A nanobody against a CdiA tRNA nuclease domain

We start with a nanobody modelled against one face of its target, the tRNA nuclease CdiA C-terminal domain-containing protein from an unclassified Microcoleus. Every structure and binding verdict here comes from computation, with no experiment behind it.

Target sequence: MYSRTPDAEIDGEISEFKELTKSTKNIRYRLQEGISRAKNQGAAAVIIHINRDSYEFWKINDGIRKAFYSDERQLIQNIILVFNSEEVQQITREEWENGRRF

Starting nanobody: QVQLAESGGGLVQAGGSLRLSCAASGRLSNFIYMGWFRQAPGKERDFVAGILIAFDNTYYADSVKGRFTITRDNYKNTLYLQMDSLKPEDTAVYYCKGIRLSSTTRRLEYVWGQGTLVTVSS

Predicted complex (target, then binder):
């Protein structure tokens, strides 16, 4: 197997980057839309920068749930949250399907 | 296996400057996050500065804001910390940290350097 995919992973071939900012009006929709667009762009992982002080995990989880529901072939395998505190949290599709939530 | 190696530490007078380097054995673009941490004797390891590689967002601890600058050189695969207006309380071992997503395992991989000592004398 060639390892060219890792070299392109950060630029959207296998990973896509999204952001939640202060101006994000609907976190649930932003997550749903962002993950669905990343899937359509061929990404297997979505990295989401939580660039705001106010967020709620249930809204993030609801957006993910809706995006995964429409991802029938399970193309998105990995969701990663990155916070300003240098904290990074990850949930894999397998963990999600087993009931794990952020 | 990606490795991080710090250099540039040393002894400097208060008010002076140092530039720390963190050489990665792989591409910086493979990291989600890179940052600098420090540990003074008898203290816990504290956050100093960080950068989100894909977004180029930078973050600083309040104690160093305005005095320290984090930058990177993707060609040299090196992260930098420019430390200006150094104070005795900046004395610590400085560590480089990286967080990457392994394309093979799809798991997060956390990488630390060995550390470089900075001593600021009054």
């Amino acid at each position: 197997m060639y390892s060219r995919t890792p070299d392109a992973e950060i630029d959207g071939e296998i990973s896509e980057f999204k952001e939640l900012t202060k101006s994000t009006k609907n976190i649930r929709y932003r997550l749903q839309e962002g993950i669905s667009r990343a899937k359509n762009q061929g990404a297997a992982a979505v990295i989401i920068h939580i660039n705001r002080d106010s967020y709620e995990f249930w809204k993030i989880n609801d957006g993910i749930r809706k995006a995964f529901y429409s991802d029938e072939r399970q193309l998105i395998q990995n969701i990663i949250l990155v916070f300003n505190s240098e904290e990074v949290q990850q949930i894999t599709r397998e963990e999600w399907e087993n009931g794990r939530r952020f | 296996q990606v490795q991080l190696a710090e250099s540039g530490g040393g002894l400097v007078q208060a008010g002076g400057s140092l530039r720390l380097s963190c050489a990665a054995s792989g591409r910086l673009s493979n990291f989600i996050y890179m940052g600098w941490f420090r540990q003074a004797p008898g203290k816990e390891r504290d956050f100093v500065a960080g950068i989100l590689i894909a977004f180029d967002n930078t973050y600083y601890a309040d104690s160093v804001k305005g005095r320290f600058t984090i930058t990177r050189d993707n060609y040299k695969n090196t992260l930098y910390l420019q430390m200006d207006s150094l104070k005795p309380e900046d004395t610590a071992v400085y560590y480089c940290k990286g967080i990457r997503l392994s394309s093979t395992t799809r798991r997060l991989e956390y990488v630390w350097g060995q550390g470089t000592l900075v001593t600021v004398s009054s």

Numbering runs sequentially along each chain, without antibody conventions. The binder lies mostly across the target's strands. Its CDR1 reaches target Ile47, Ile80 and Glu86, its CDR2 covers Phe17, His49, Val82 and Asn84, and its CDR3 meets Ile80, Val88, Gln90 and Glu95. Each mutant is compared with the parent sequence, meaning the best design so far.

1. We first examine Tyr59→Gln/Leu108→Asp, and the result is a large predicted loss. In the parent, binder Tyr59 hydrogen-bonds to target His49 and Asn84, while Leu108 rests against target Val88 and Gln90. The mutant cannot be placed reliably. A charge beside the nonpolar valine is plausibly costly, but either swap could be responsible.

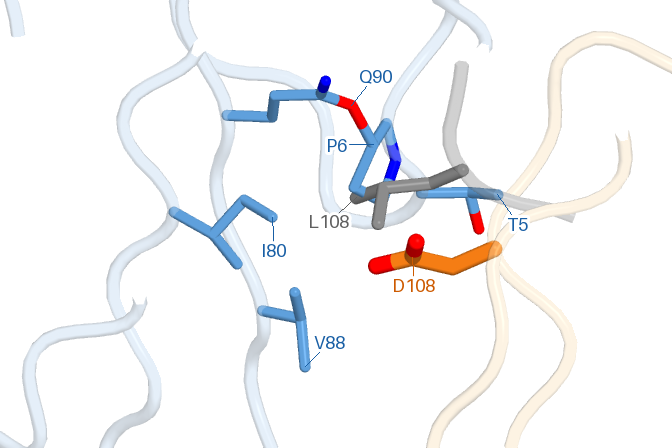
Leu108→Asp near target Ile80, Val88 and Gln90, with the old side chain gray, the new one orange and target residues blue. Each close-up shows one of several predicted models, with close polar atoms joined by dashes; a bond that most other predictions lack is treated as absent in the text.

2. If we introduce Phe55→Gln/Lys97→Asn, binding is expected to weaken sharply. Binder Phe55 lies against target Phe17 and His49, whereas Lys97 only grazes target Glu86. No dependable binding mode emerges, so we can only suspect the loss of the aromatic ring.

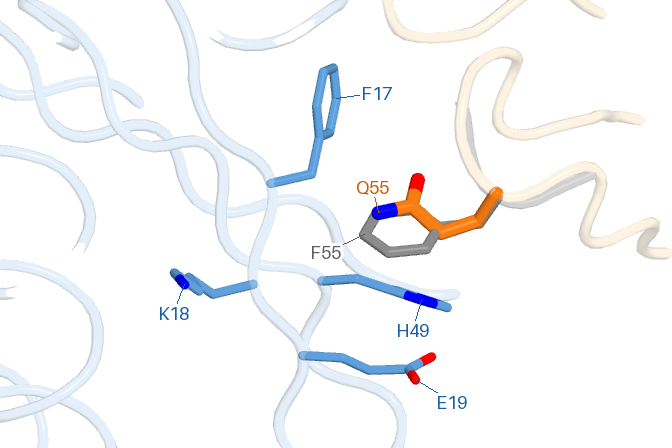
Phe55→Gln, laid onto the parent's pose, beside target Phe17 and His49.

3. For Arg106→Trp/Leu108→Gln, the predicted call is much worse. Both binder positions hydrogen-bond to target Gln90 through their backbones, and Arg106 also to Asn78. Such bonds could in principle survive a swap, yet the mutant's placement is uncertain. Added bulk at 106 or added polarity at 108 may be the trouble.

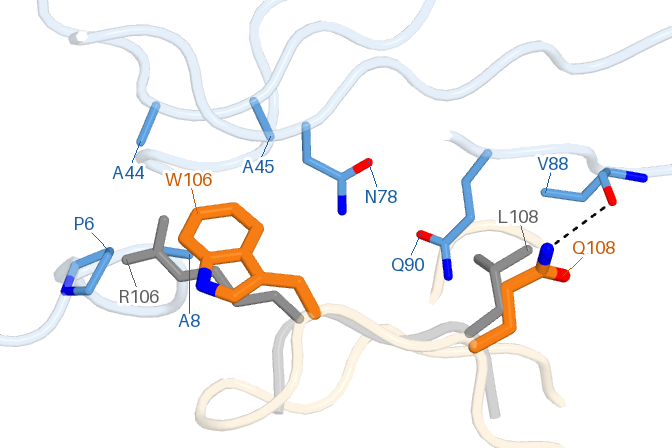
Arg106→Trp/Leu108→Gln near target Asn78, Val88 and Gln90.

4. The computed effect of Ile32→Leu/Asn57→Lys is strongly detrimental. Binder Ile32 sits on target Ile47 and Ile80, and Asn57 against target His49. Leucine moves the branch point and lysine adds length and charge, but without a trustworthy model we cannot say which matters.

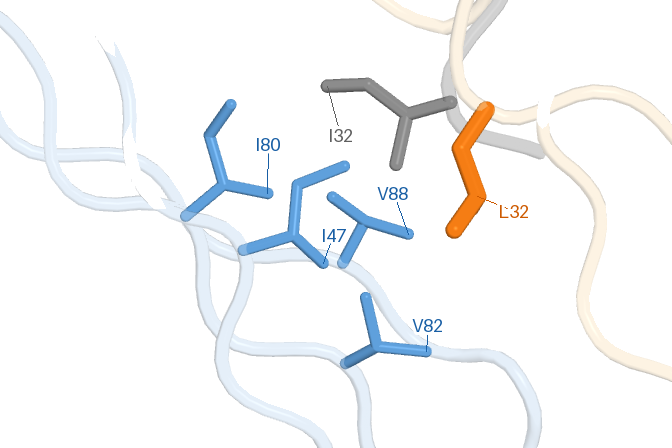
Ile32→Leu among target Ile47, Ile80 and Val82.

5. Next we examine Ser103→Arg/Leu108→Ser, and the prediction falls far below the parent. Binder Ser103 has no lasting contact to lose, while serine at 108 cannot cover target Val88 as leucine does. Again no reliable placement appears. Leu108 is becoming a recurring suspect, and the starting design remains our parent.

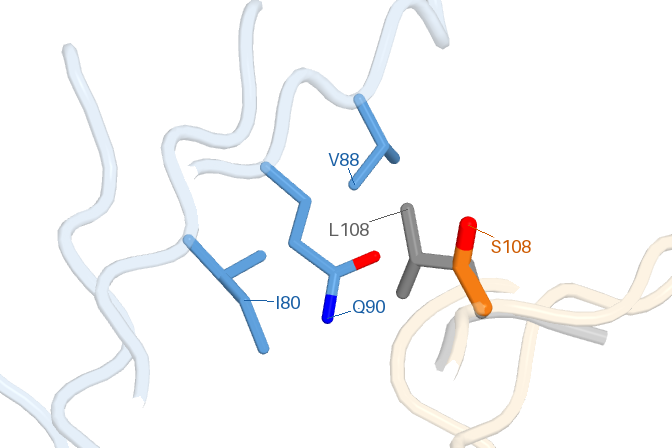
Leu108→Ser, laid onto the parent's pose, beside target Ile80, Val88 and Gln90.

6. With Asn30→Asp/Tyr33→Val, binding is expected to stay about the same. Binder residue 30 still only brushes the target around Ile10. Val33 gives up the tyrosine's firm contact with target Glu86, but binder Tyr59 now leans on that glutamate, perhaps compensating. We keep the parent.

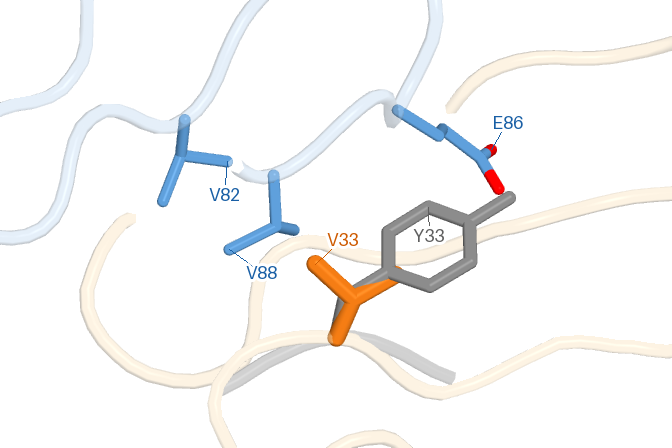
Tyr33→Val near target Val82, Glu86 and Val88.

7. For Leu52→Ile/Ser103→Pro, the predicted call is better. Binder Ile52 keeps the leucine's contacts with target His49 and Val82, and Pro103 lightly touches target Ile10 and Asp11. Elsewhere, binder Ile32 gains target Val82, and Phe55 gains target Lys18. A snugger fit or a stiffer CDR3 could explain the gain. Both swaps enter the parent sequence.

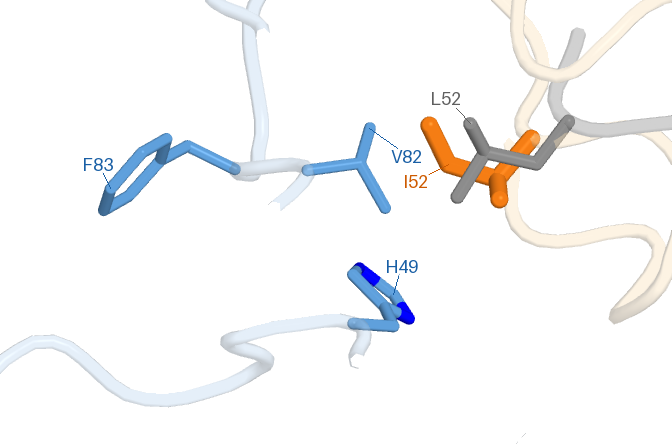
Leu52→Ile beside target His49 and Val82.

8. The computed effect of Tyr33→Thr/Tyr110→Asp is strongly favorable. In place of a ring lying on target Ser85 and Glu86, binder Thr33 hydrogen-bonds to the Ser85 backbone. Tyr110 by now scarcely reaches target Val88, and Asp110 makes no stable contact. Binder Phe47, Ile52 and Leu108 gain target Glu86, Asn84 and Ile80, respectively, although Phe55 loses Lys18. Smaller side chains may let the surfaces settle together. We carry both swaps forward.

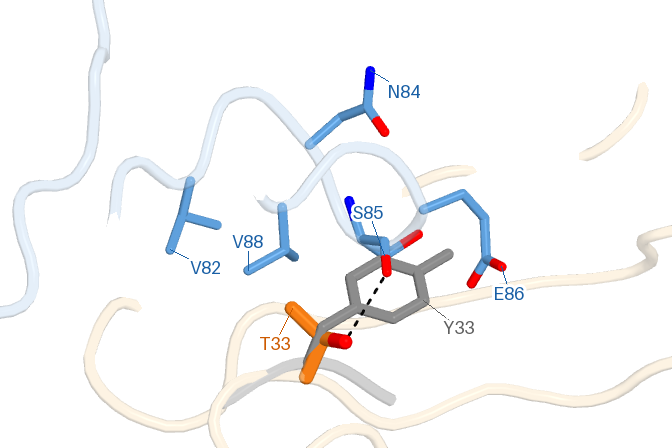
Tyr33→Thr near target Asn84, Ser85 and Glu86.

9. We examine Ser29→Arg/Pro103→Ala and find predicted parity with the parent. Binder residue 29 trades a glancing touch on target Ile10 for similar ones on Asp7 and Ala8. Ala103 rests on target Asp11, as the proline does in this parent, so proline's rigidity seems dispensable. Neither swap is kept.

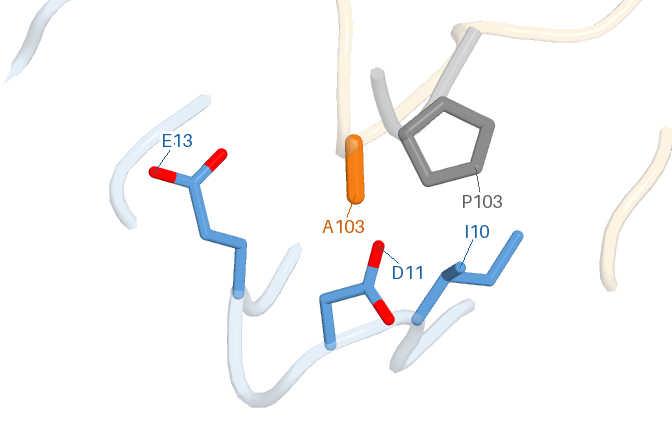
Pro103→Ala near target Ile10, Asp11 and Glu13.

10. If we introduce Leu101→Gly/Arg107→His, binding is expected to weaken greatly. Glycine removes the binder's leucine from target Ile80, and histidine loses the arginine's salt bridge to target Glu95. The whole binder shifts, and its Ile32 leaves target Ile47 and Ile80. New contacts elsewhere apparently cannot make up for this.

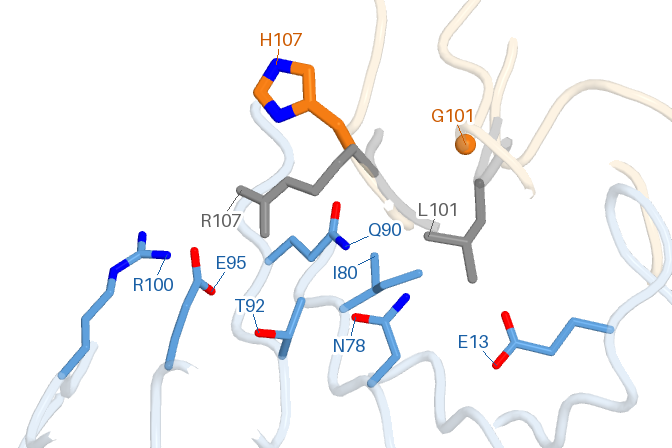
Leu101→Gly/Arg107→His near target Ile80, Gln90 and Glu95.

11. For Gly50→Ala/Leu101→Val, the predicted call is worse. Binder Val101 is still hydrophobic, but it only skims target Ile80 and is probably too short. Ala50 loses the glycine's faint contact with target Ser85, and binder Thr33 also lets go of that serine. Either disturbance could account for the drop.

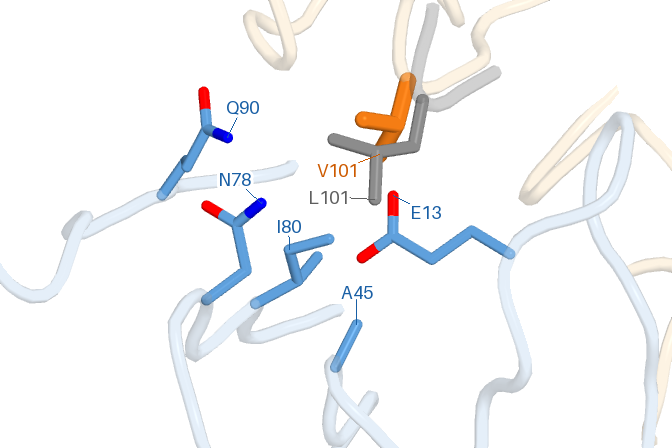
Leu101→Val near target Asn78, Ile80 and Gln90.

12. The computed effect of Gly50→Ser/Leu108→Ser is severely detrimental. Binder Ser50 gains a hydrogen bond to target Ser85, and Ser108 keeps the backbone bond to target Gln90. What disappears is the leucine's packing across target Ile80, Val88, Gln89 and Gln90, along with binder Ile32's hold on Ile80. This suggests that the side chain at 108 matters even when its backbone bond survives.

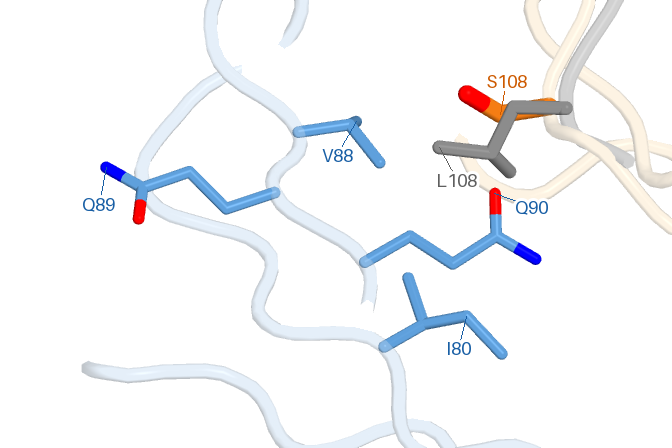
Leu108→Ser beside target Ile80, Val88, Gln89 and Gln90.

13. We examine Leu101→His/Arg107→Lys, and the result is a predicted loss. Binder His101 still meets target Ile80 and adds hydrogen bonds to target Glu13 and Gln90, but Lys107 forms no salt bridge with target Glu95. The missing bridge may be the cost, or a polar ring may suit Ile80 less well than leucine.

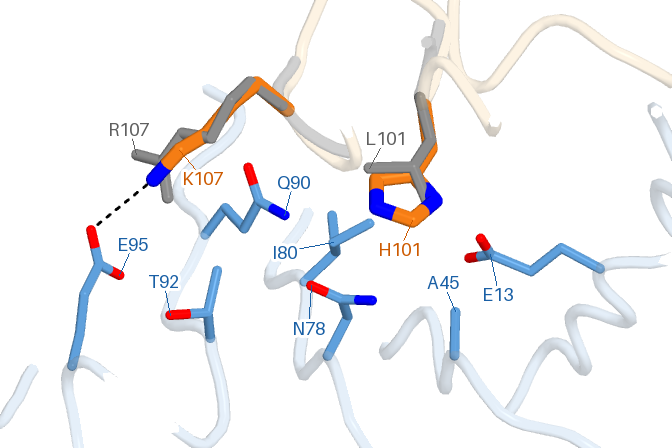
Leu101→His/Arg107→Lys near target Glu13, Ile80, Gln90 and Glu95.

14. With Ile51→Phe/Leu101→Lys, binding is expected to weaken. Binder Lys101 retains target Ile80, salt-bridges to Glu13 and hydrogen-bonds to Ser15. Meanwhile, Phe51 loses the isoleucine's light touch on target Ser85, and binder Thr33 detaches from it too. The new polar bonds may not repay that disruption and the cost of taking a charge out of water.

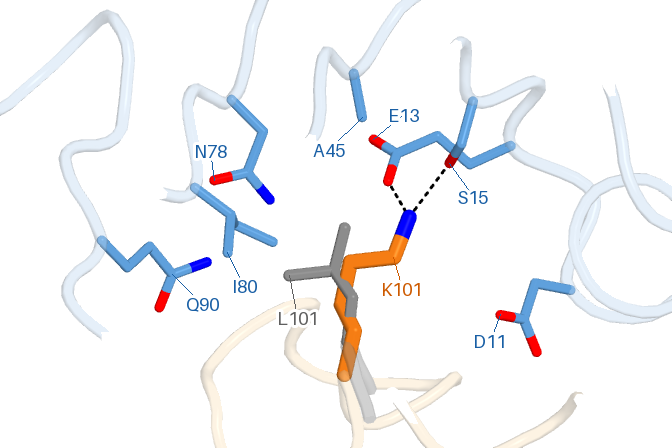
Leu101→Lys near target Glu13, Ser15 and Ile80.

15. For Thr33→Gln/Phe55→Gln, the predicted call is far worse. Binder Gln33 preserves the hydrogen bond to the target's Ser85 backbone, though it now lies against Glu86. Gln55 hydrogen-bonds to target His49 but abandons Phe17 and Glu19. Together with mutant 2, this points toward the lost ring, although neither mutant isolates it.

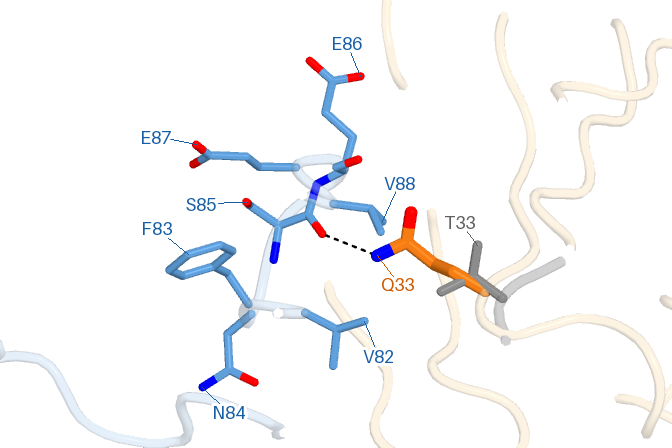
Thr33→Gln near target Asn84, Ser85 and Glu86.

16. The computed effect of Arg100→Met/Arg107→Lys is neutral. Binder Met100 gives up the salt bridge to target Asp11. This time Lys107 keeps the bridge to target Glu95, and it avoids the arginine's close approach to the target's own Arg100. Those changes may offset each other, or the Asp11 bridge may count for little. The parent stands.

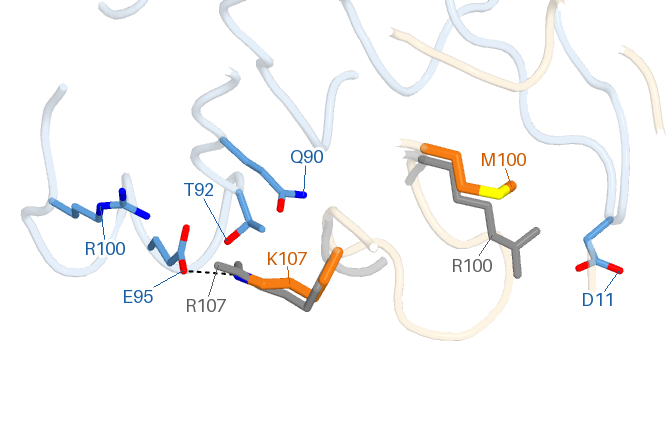
Arg100→Met/Arg107→Lys near target Asp11, Glu95 and Arg100.

Our best design is therefore mutant 8, carrying Tyr33→Thr/Leu52→Ile/Ser103→Pro/Tyr110→Asp. Its interface is modelled with confidence, and it is predicted to bind far better than the start.

Final nanobody: QVQLAESGGGLVQAGGSLRLSCAASGRLSNFITMGWFRQAPGKERDFVAGIIIAFDNTYYADSVKGRFTITRDNYKNTLYLQMDSLKPEDTAVYYCKGIRLSPTTRRLEDVWGQGTLVTVSS

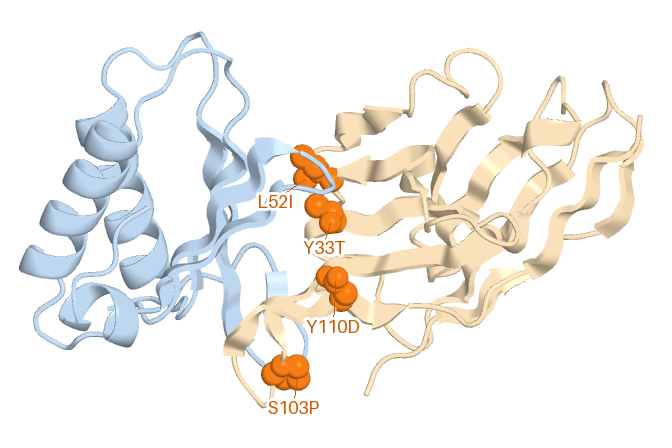
The final complex, with the target pale blue, the binder pale orange and side chains that differ from the start as orange spheres.

So what does this target want? Since every swap comes paired, each preference is an inference. Above all, the predictions favor hydrophobic cover over the target's Ile47, Ile80, Val82 and Val88, supplied by binder Ile32, Ile52, Ile99, Leu101 and Leu108. They also favor an aromatic ring at binder 55, against target Phe17 and His49.

Around that core, they favor a small polar residue at binder 33 for the target's Ser85 backbone, CDR3 backbone bonds to target Gln90, and a positive side chain at 107 that reaches target Glu95. Binder positions 29, 30 and 100 look more forgiving, and 103 accepts proline or alanine.

The predictions argue against shortening Leu101, against making Phe55, Leu101 or Leu108 polar, and more tentatively against enlarging binder residues 50 and 51 near target Ser85. On this surface, an extra hydrogen bond is not expected to make up for lost hydrophobic packing.